A binder for this site on the TonB-like protein from Altererythrobacter has to cover a chemically mixed surface. Helices and strands place leucine, isoleucine and methionine side chains beside acids, bases and amides, and burying those polar groups is costly unless they find new partners. The binder here was a nanobody, and every complex described was a computer model, so structures and outcomes alike were predicted, not measured.

Target sequence: MKNSIRKAISAFFVGSLMVVPALSQDIIVEPKRTTVNTFIENVSNDLDDQLRNVRMNSMSLYGGVAQVRFHVDEDGNPTDVWFYKKARDRQVNRIAVNAINRLEGIDLASIGYPEDTVIQANVVIATTRGQGDRLLKKLDRDEQARLAAAQPNDRVVLALMVQR

Starting nanobody: EVQLVESGGGLVQPGGSLRLSCAASGSISRFYAMAWYRQAPGKGRELVAGISIFGFTYYADSVKGRFTISRDNAKNTLYLQMNSLRPEDTAVYYCAFSSLFNIRNPESGYWGQGTLVTVSS

The predicted pose of the binder on its target:
């Protein structure tokens, strides 16, 4: 994603003029960036919506966590979808991938992240509240361990969570 | 949108204690990590401590054993108990809430105005 944004300055009159001496030209004013939290909330809400639209067989649902990773193309669509970890329940895995493939309009540039950023969706599907709490606690522990082991030059991984 | 208000700062002697609070309000539905940062004059903002939604904690080496991060889910409040305070703990302290799991560097766009802690002899 490109982060080329213009800034108007000193010559706050610049907006209406044109070419300016030293800088002129354009002092690029970066628009206010969407925070990472707002970005994650937006993508997570969209994924929640898509999860509700994927058909599932509740009579054979066991639940679990699927950790699915993907890139985002320049049009804001998921690409290169793969599992970081599969749930044991194949329905959970199918539901997660189908919901992710329906996402659109994901704007990494709005938070200043590069195109090779990986988004990791942690999809939790539980049949009871108690199961959900246990899955979330295990997920929290596993993700803290992953993040503690991350190296400074590893590629960016933005992790989000949705629960059904 | 989330609003964060830090409080509890003040002037304290070396060896003293303070308890910082951060009250959160607004739409707080997707926060999985919370943290305290501090910024001393002329320095960058640094992570002090982080806590996850299920209580996993991280502490900067400079505060480990002296500071305790905790939270009260019923009050949507994050705390930092600071004991054995030293002059180098003097800073403006900020709380941060993050939708990411990363308690070691929660990326946050939600910051309060901060609360000043001054430790002087």
């Amino acid at each position: 994603m490109k982060n080329s944004i213009r800034k108007a300055i000193s010559a706050f009159f610049v907006g209406s003029l044109m070419v300016v001496p030293a800088l002129s030209q354009d002092i690029i004013v970066e628009p206010k960036r969407t925070t990472v939290n707002t970005f994650i909330e937006n993508v997570s809400n969209d994924l929640d919506d898509q999860l509700r639209n994927v058909r599932m067989n509740s009579m054979s649902l066991y639940g679990g966590v699927a950790q699915v990773r993907f890139h985002v193309d320049e049009d804001g669509n998921p690409t290169d979808v793969w599992f970081y970890k599969k749930a044991r329940d194949r329905q959970v895995n199918r539901i997660a991938v189908n919901a992710i493939n329906r996402l659109e309009g994901i704007d990494l540039a709005s938070i200043g992240y590069p195109e090779d950023t990986v988004i990791q969706a942690n999809v939790v599907i539980a049949t009871t509240r108690g199961q959900g709490d246990r899955l979330l606690k295990k997920l929290d522990r596993d993700e803290q361990a992953r993040l503690a082991a991350a190296q400074p030059n590893d590629r960016v991984v933005l992790a989000l969570m949705v629960q059904r | 949108e989330v609003q964060l208000v830090e409080s509890g700062g003040g002037l304290v002697q070396p060896g003293g204690s303070l308890r910082l609070s951060c009250a959160a309000s607004g739409s707080i539905s997707r926060f999985y990590a919370m943290a305290w940062y501090r910024q001393a004059p002329g320095k960058g903002r640094e992570l002090v401590a982080g806590i996850s939604i299920f209580g996993f904690t991280y502490y900067a080496d400079s505060v480990k054993g002296r500071f305790t991060i905790s939270r009260d889910n019923a009050k949507n409040t994050l705390y930092l108990q600071m004991n054995s305070l030293r002059p180098e703990d003097t800073a403006v302290y900020y709380c941060a809430f993050s939708s990411l799991f990363n308690i070691r560097n929660p990326e946050s766009g939600y910051w309060g105005q901060g609360t000043l802690v001054t430790v002087s002899s």

Residues are numbered sequentially along each chain, not by an antibody scheme. Substituted residues always belong to the nanobody, and the residues they touch belong to the target. Each step was built on the best design so far and compared with it.

The first step changed Arg30 to Asn in CDR1. The arginine packed against target Glu41, Ser44 and Asn45, hydrogen bonded to Asn45 and the Met161 backbone, and formed a salt bridge with Asp48. Against the starting design, predicted binding was weaker. Asn30 only grazed Asn45, and the nanobody shifted on the target. A short, neutral amide probably lacked the reach and charge to replace arginine, and the substitution was dropped.

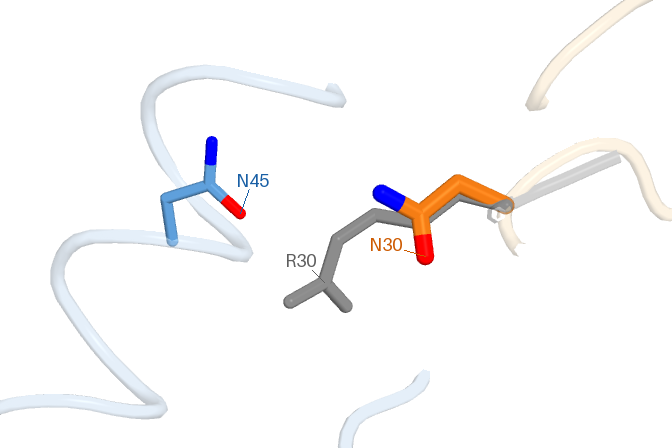
Arg30 to Asn beside target Asn45, with the old side chain gray, the new one orange and the target blue. Dashes in these pictures mark polar contacts in a single prediction; the description keeps to bonds found in a majority of the models.

Next came Ser98 to Arg in CDR3, where the serine lightly brushed target Asn37. As a result, predicted affinity fell sharply. No reliable binding arrangement emerged, so there were no new contacts to read. A position with little contact may still have little room, and arginine is far larger than serine. Ser98 stayed.

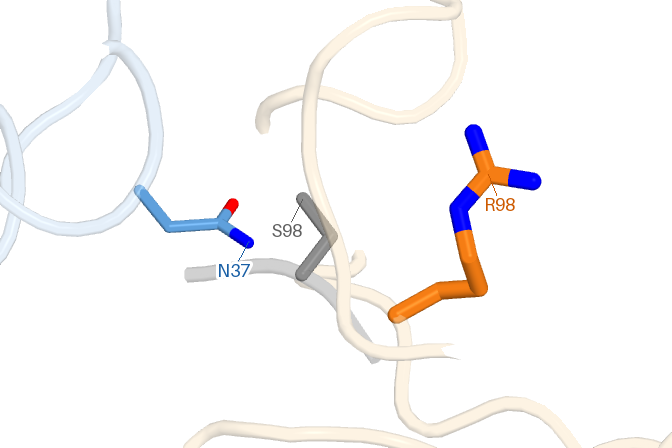
Ser98 to Arg, shown with target Asn37.

Ile103 to Leu altered a CDR3 residue resting against target Gln144. With this substitution made, modeled binding went far down, and the nanobody could not be placed with confidence. The two side chains are isomers, but isoleucine branches closer to the backbone, which may have helped shape the loop. The isoleucine was retained.

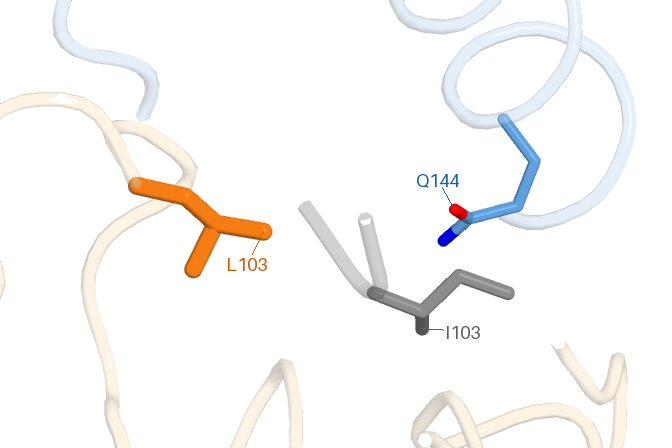
Ile103 to Leu, overlaid on the earlier complex near target Gln144.

The following step combined Tyr32 to Gln, Phe54 to Val and Leu100 to Tyr, one in each CDR. Tyr32 lay against target Met161, and Leu100 against Ile40 and Leu158. Phe54 covered Leu136, Lys137 and Asp140, with a backbone hydrogen bond to Asp140. When modeled, the trio appeared to impair binding severely and gave no dependable complex. Losing two aromatic rings while enlarging a packed leucine could have spoiled the fit, though no single substitution could be blamed. All three were discarded.

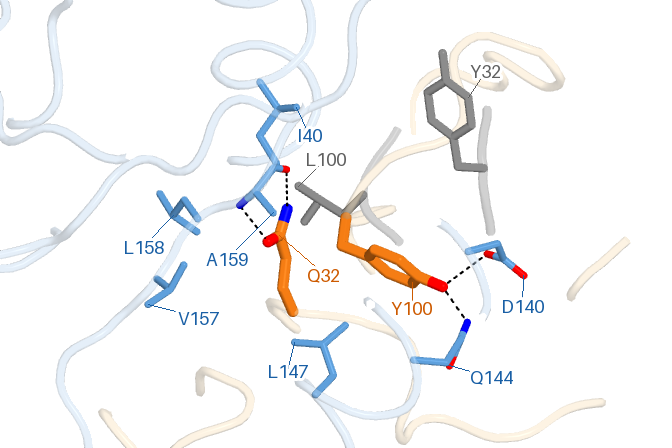
Leu100 to Tyr and Tyr32 to Gln, with target residues including Ile40, Asp140 and Leu158.

Asn102 to Val, Ile103 to Leu and Arg104 to Trp then rewrote a CDR3 stretch that touched target Leu147, Gln144 and Ala148, respectively. Compared with the best design so far, predicted binding was much weaker, with no trustworthy placement, and the set was rejected. Leu103 had done the same alone, so the result said little about valine or tryptophan.

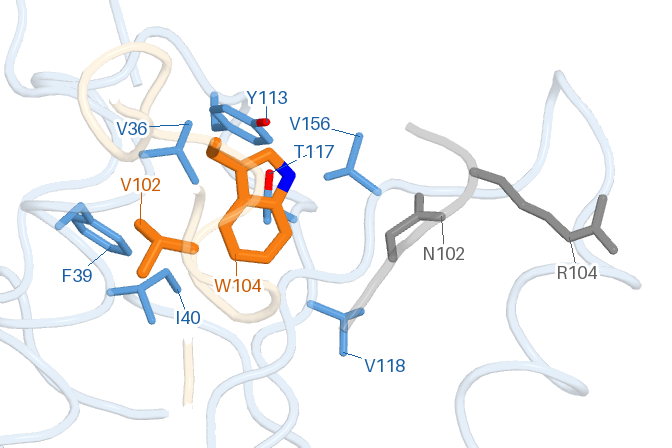
Arg104 to Trp and Asn102 to Val, overlaid on the earlier complex with target residues including Val36, Phe39 and Tyr113.

Arg104 to Tyr replaced a side chain that packed against target Ala148. Computed affinity decreased as a result. The tyrosine spread across Gln144, Leu147 and Ala148, but the nanobody moved. Binder Phe54 lost Lys137 and its hydrogen bond to Asp140, while binder Phe56 traded Asp140 for Gln144. The added local packing seemed to come at the expense of CDR2, and Arg104 remained.

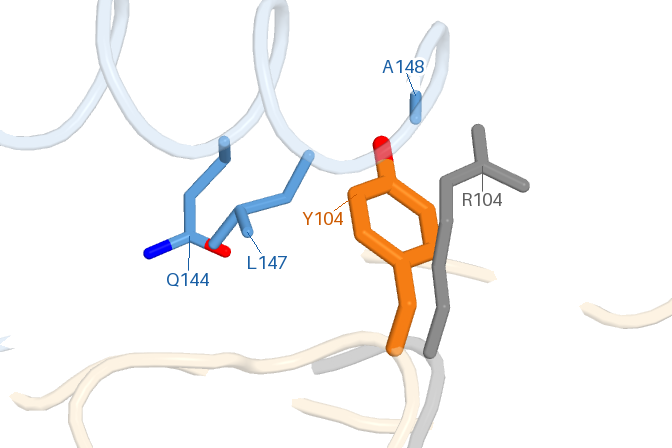
Arg104 to Tyr against target Gln144, Leu147 and Ala148.

Phe101 to Met concerned a CDR3 residue that packed against target Leu139, Glu143 and Met161 and hydrogen bonded through its backbone to Gln144. Once the substitution was made, predicted binding went up. Methionine preserved all these contacts and also reached Asp140. Its flexible, unbranched chain probably followed this uneven surface better than a rigid ring could. The Met101 variant became the best design so far.

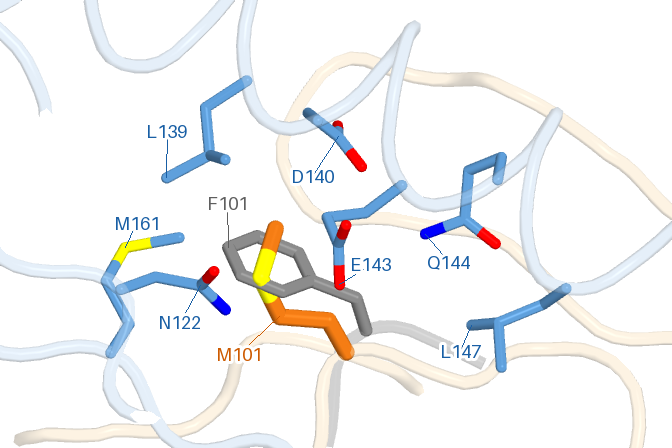
Phe101 to Met among target residues including Leu139, Asp140, Glu143 and Met161.

The next step joined Ser52 to Thr and Phe54 to Tyr in CDR2 with Ser108 to Asn in CDR3. Ser52 hydrogen bonded to target Asp140, Phe54 sat over Leu136, Lys137 and Asp140, and Ser108 skimmed Asn37. In the model, the combination appeared to enhance binding, and all three were carried forward.

Thr52 kept the hydrogen bond and added packing against Asp140 and Gln144. Tyr54 covered Leu136, Asp140 and Met161, giving up Lys137 and its backbone bond to Asp140. Asn108 met Val36 and made a backbone hydrogen bond to Asn37. As the nanobody resettled, its Tyr32 and the backbone of its Phe56 both bonded to Asp140, while its Arg30 let go of Ser44, Asn45 and Asp48. Better pairing of the Asp140 carboxylate was a plausible reason for the gain, but this step could not apportion the credit.

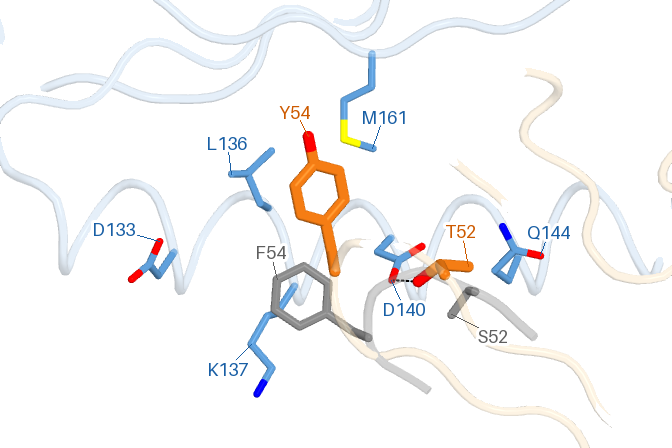
Phe54 to Tyr and Ser52 to Thr, with target residues including Leu136, Asp140, Gln144 and Met161.

Ser98 to Asn, Glu107 to Arg and Gly109 to Asp were then made together in CDR3. By now Ser98 hydrogen bonded to target Asn37, Gly109 just reached the same residue, and Glu107 had no consistent partner. Relative to the best design so far, modeled binding was far weaker, and no credible complex formed. Enlarging two small residues near Asn37 or rearranging the loop's charges might each have contributed. None was kept.

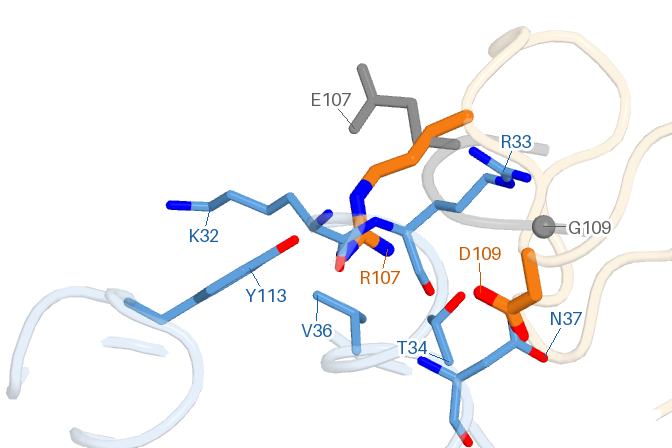
Gly109 to Asp and Glu107 to Arg, overlaid on the earlier complex with target residues including Arg33, Val36 and Asn37.

Arg30 to Gln revisited CDR1, where the arginine now formed a salt bridge with target Glu41. Predicted affinity declined in consequence. Glutamine found no lasting contact, and binder Thr52 and Tyr110 lost packing, although binder Ile103 gained a backbone bond to Gln144. Together with Asn30, this suggested that a neutral amide could not stand in for a long, positive side chain near the target's acids. Arg30 stayed.

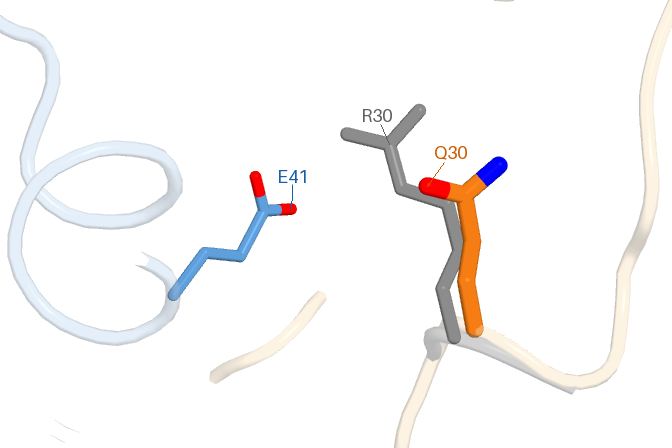
Arg30 to Gln near target Glu41.

Tyr32 to Glu changed a CDR1 residue that hydrogen bonded to target Asp140 and leaned on Met161. With glutamate in place, computed binding went steeply down, and the model could not settle on a complex. The substitution removed the ring and put a negative charge where Asp140 would probably repel it. It was set aside.

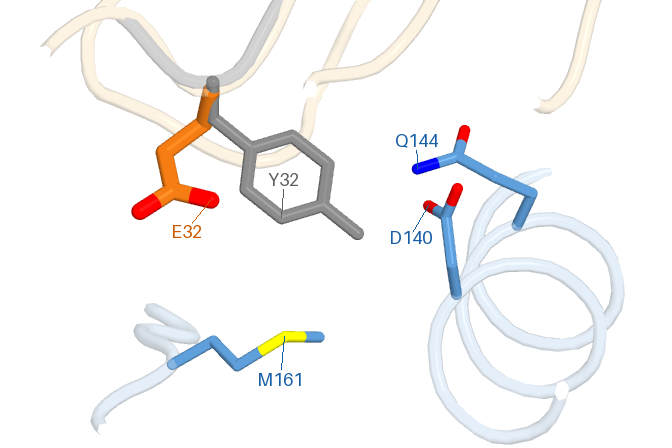
Tyr32 to Glu, overlaid on the earlier complex with target Asp140, Gln144 and Met161.

Tyr32 to Leu tested the same contacts, with target Asp140 and Met161, using a nonpolar side chain. Modeled this way, binding appeared badly impaired. Leucine still touched Met161 but could not hydrogen bond to Asp140, and binder Met101 lost Glu143 and Ala159 while picking up Asp140. Charge repulsion therefore could not be the whole story at this position. Tyrosine, which stayed, seemed to matter for offering both a packing surface and a hydroxyl donor.

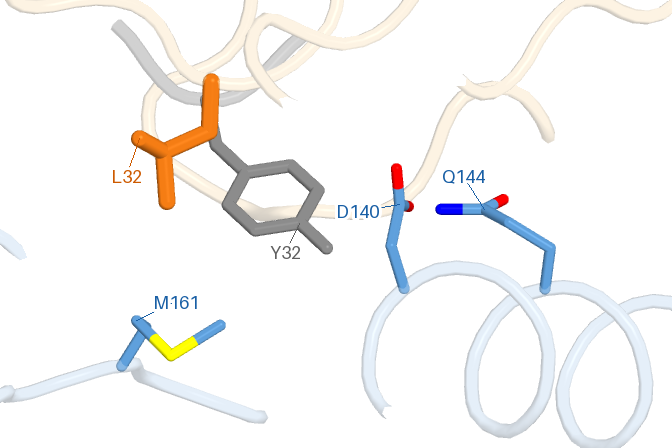
Tyr32 to Leu with target Asp140, Gln144 and Met161.

Phe56 to Pro fell in CDR2, where the phenylalanine packed against target Arg141 and Gln144 and its backbone bonded to Asp140. Against the best design so far, predicted binding was much weaker, with no convincing placement. Proline has no backbone NH to offer a carboxylate and restricts the loop's shape, either of which could explain the loss. It was not adopted.

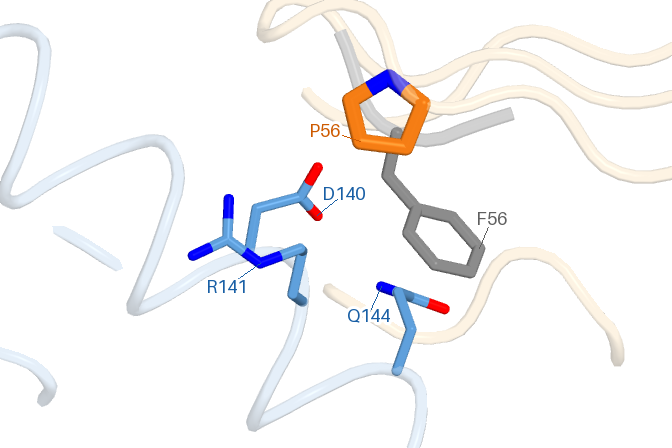
Phe56 to Pro with target Asp140, Arg141 and Gln144.

Ile53 to Arg changed a CDR2 residue with no persistent target contact. As a result, predicted affinity increased, and this became the best design so far. Arg53 had no steady partner either, but binder Tyr32 gained packing against Asp140, and binder Ile103 a backbone hydrogen bond to Gln144. The effect may have been indirect, through loop shape or overall charge, but the contacts did not establish a cause.

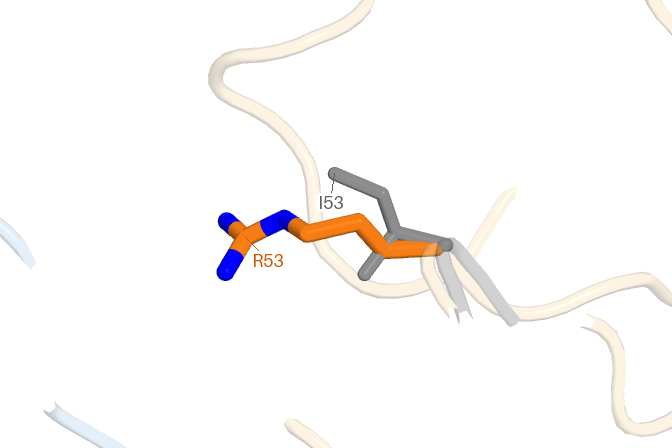
Ile53 to Arg, with no target residue close enough to be drawn.

Phe56 to Met returned to the ring lying against target Arg141 and Gln144, whose backbone bonded to Asp140. When this substitution was made, modeled binding went down. Methionine kept those contacts and added packing against Asp140, while binder Ser99 lost packing against Asn37. The contacts explained little, though a flat ring may suit the neighboring arginine better than a flexible chain does. Phe56 was retained.

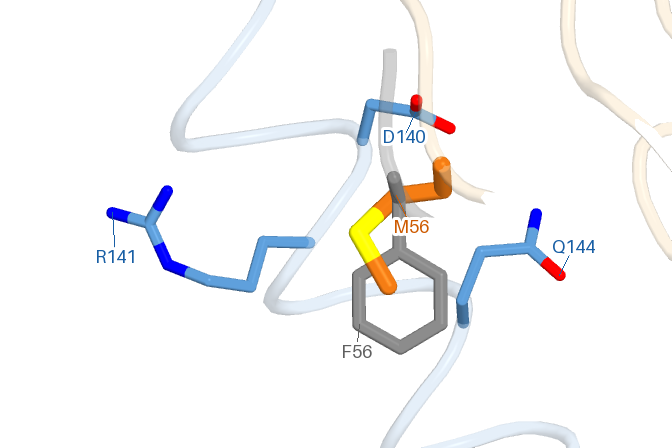
Phe56 to Met against target Asp140, Arg141 and Gln144.

Another CDR3 step combined Ser98 to Asn, Leu100 to Ile and Asn108 to Ser. Ser98 and the Asn108 backbone both hydrogen bonded to target Asn37, and Leu100 packed against Val36 and Ile40. The modeled set appeared to impair binding. Asn98 hardly reached Asn37, Ile100 kept only Val36, and Ser108 had no regular contact. Binder Tyr32 also lost its packing, though it gained a hydrogen bond to Gln144. A looser hold around Asn37 was a likely cause, with no one substitution singled out, and all were dropped.

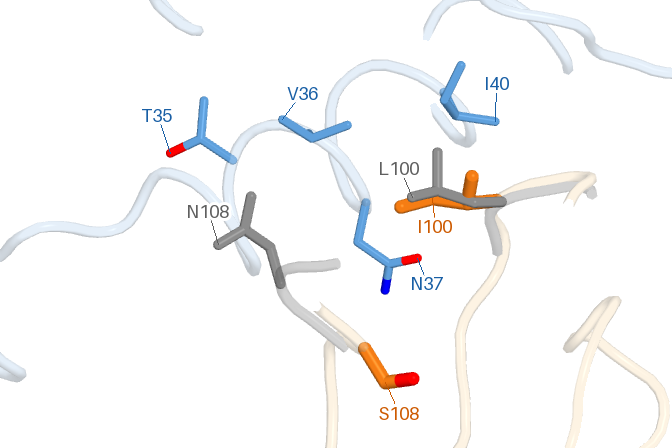
Leu100 to Ile and Asn108 to Ser with target Thr35, Val36, Asn37 and Ile40.

Tyr54 to Phe removed the hydroxyl from a CDR2 ring covering target Leu136, Asp140 and Met161. Next to the best design so far, predicted binding was weaker. Phenylalanine touched the same residues, but binder Tyr32 lost packing against Asp140 and Met161, as did binder Ser99 against Asn37. This reversal isolated a benefit of Tyr54, which stayed. Its hydroxyl showed no hydrogen bond to the target, so it may have helped by positioning its neighbors.

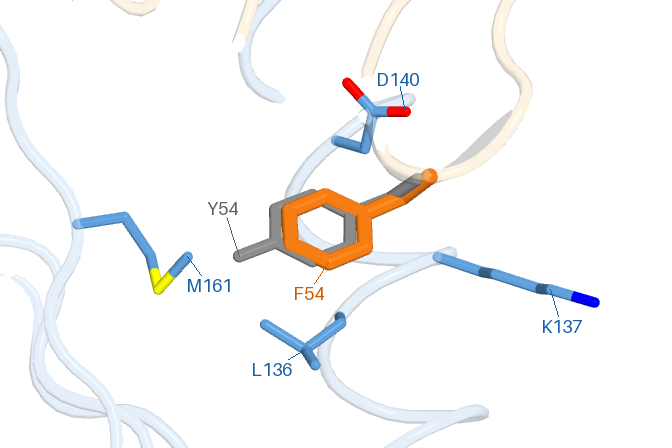
Tyr54 to Phe with target Leu136, Lys137, Asp140 and Met161.

Asn102 to Asp, Glu107 to Asp and Asn108 to Glu made CDR3 more acidic. Asn102 rested against target Leu147, while the backbones of Glu107 and Asn108 both bonded to Asn37. Computed affinity fell greatly as a result. Asp102 still touched Leu147, and Glu108 kept its bond and met Val36, but Asp107 lost its hold and binder Ile103 lost its bond to Gln144. Carboxylates beside nonpolar residues may have been costly to shield from water, although the three effects could not be separated. The set was rejected.

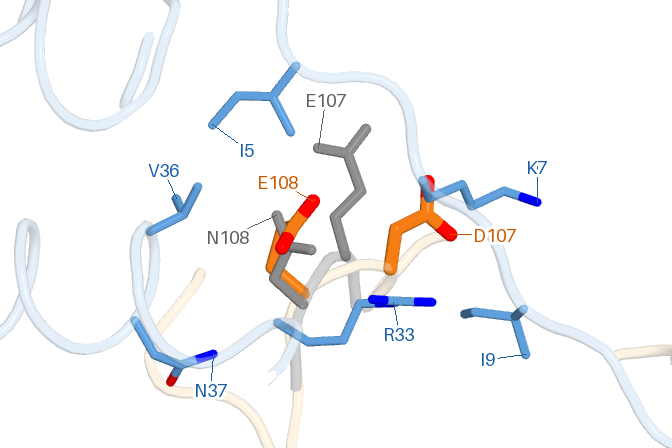
Asn108 to Glu and Glu107 to Asp, with target residues including Arg33, Val36 and Asn37.

The best design overall carried Ser52 to Thr, Ile53 to Arg, Phe54 to Tyr, Phe101 to Met and Ser108 to Asn. It was predicted to bind far better than the starting nanobody, with a confidently modeled interface.

Final nanobody: EVQLVESGGGLVQPGGSLRLSCAASGSISRFYAMAWYRQAPGKGRELVAGITRYGFTYYADSVKGRFTISRDNAKNTLYLQMNSLRPEDTAVYYCAFSSLMNIRNPENGYWGQGTLVTVSS

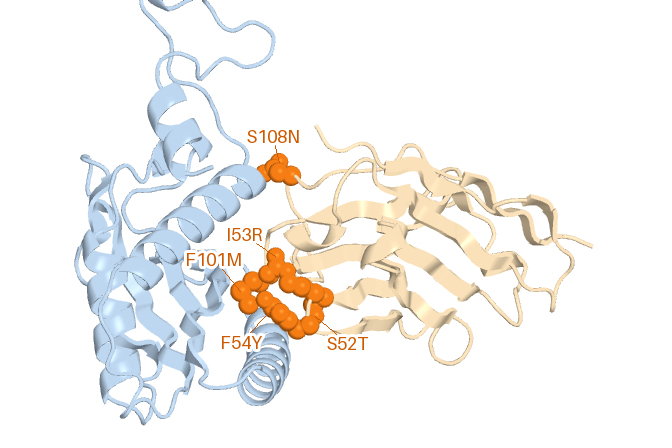
The whole final complex, with the target pale blue, the nanobody pale orange and the side chains that differ from the start as orange spheres.

The predictions favored a binder that surrounded target Asp140 with hydrogen bond donors: the hydroxyls of Tyr32 and Thr52 and the backbone of Phe56. They favored aromatic rings in that region, tyrosine at binder positions 32 and 54 and phenylalanine at 56, with a flexible methionine at 101 lying against target Glu143 and Ala159 to Met161. On the target's Val36 to Glu41 stretch, the preferred design used small serines at 98 and 99, leucine at 100, and backbone hydrogen bonds from 99, 107 and 108 to Asn37. It also had Arg30 paired with target Glu41, Ile103 against target Gln144, and Arg53 helping without direct contact.

The models argued against neutral amides at binder position 30, loss of the tyrosine at 32, proline at 56, arginine at 98, leucine at 103 and tyrosine at 104. Less directly, they disfavored adding several acids to CDR3. Extra contact at one residue did not ensure better predicted binding, and the favored designs were those that kept the hydrogen bonds around target Asp140 and Asn37 well supplied.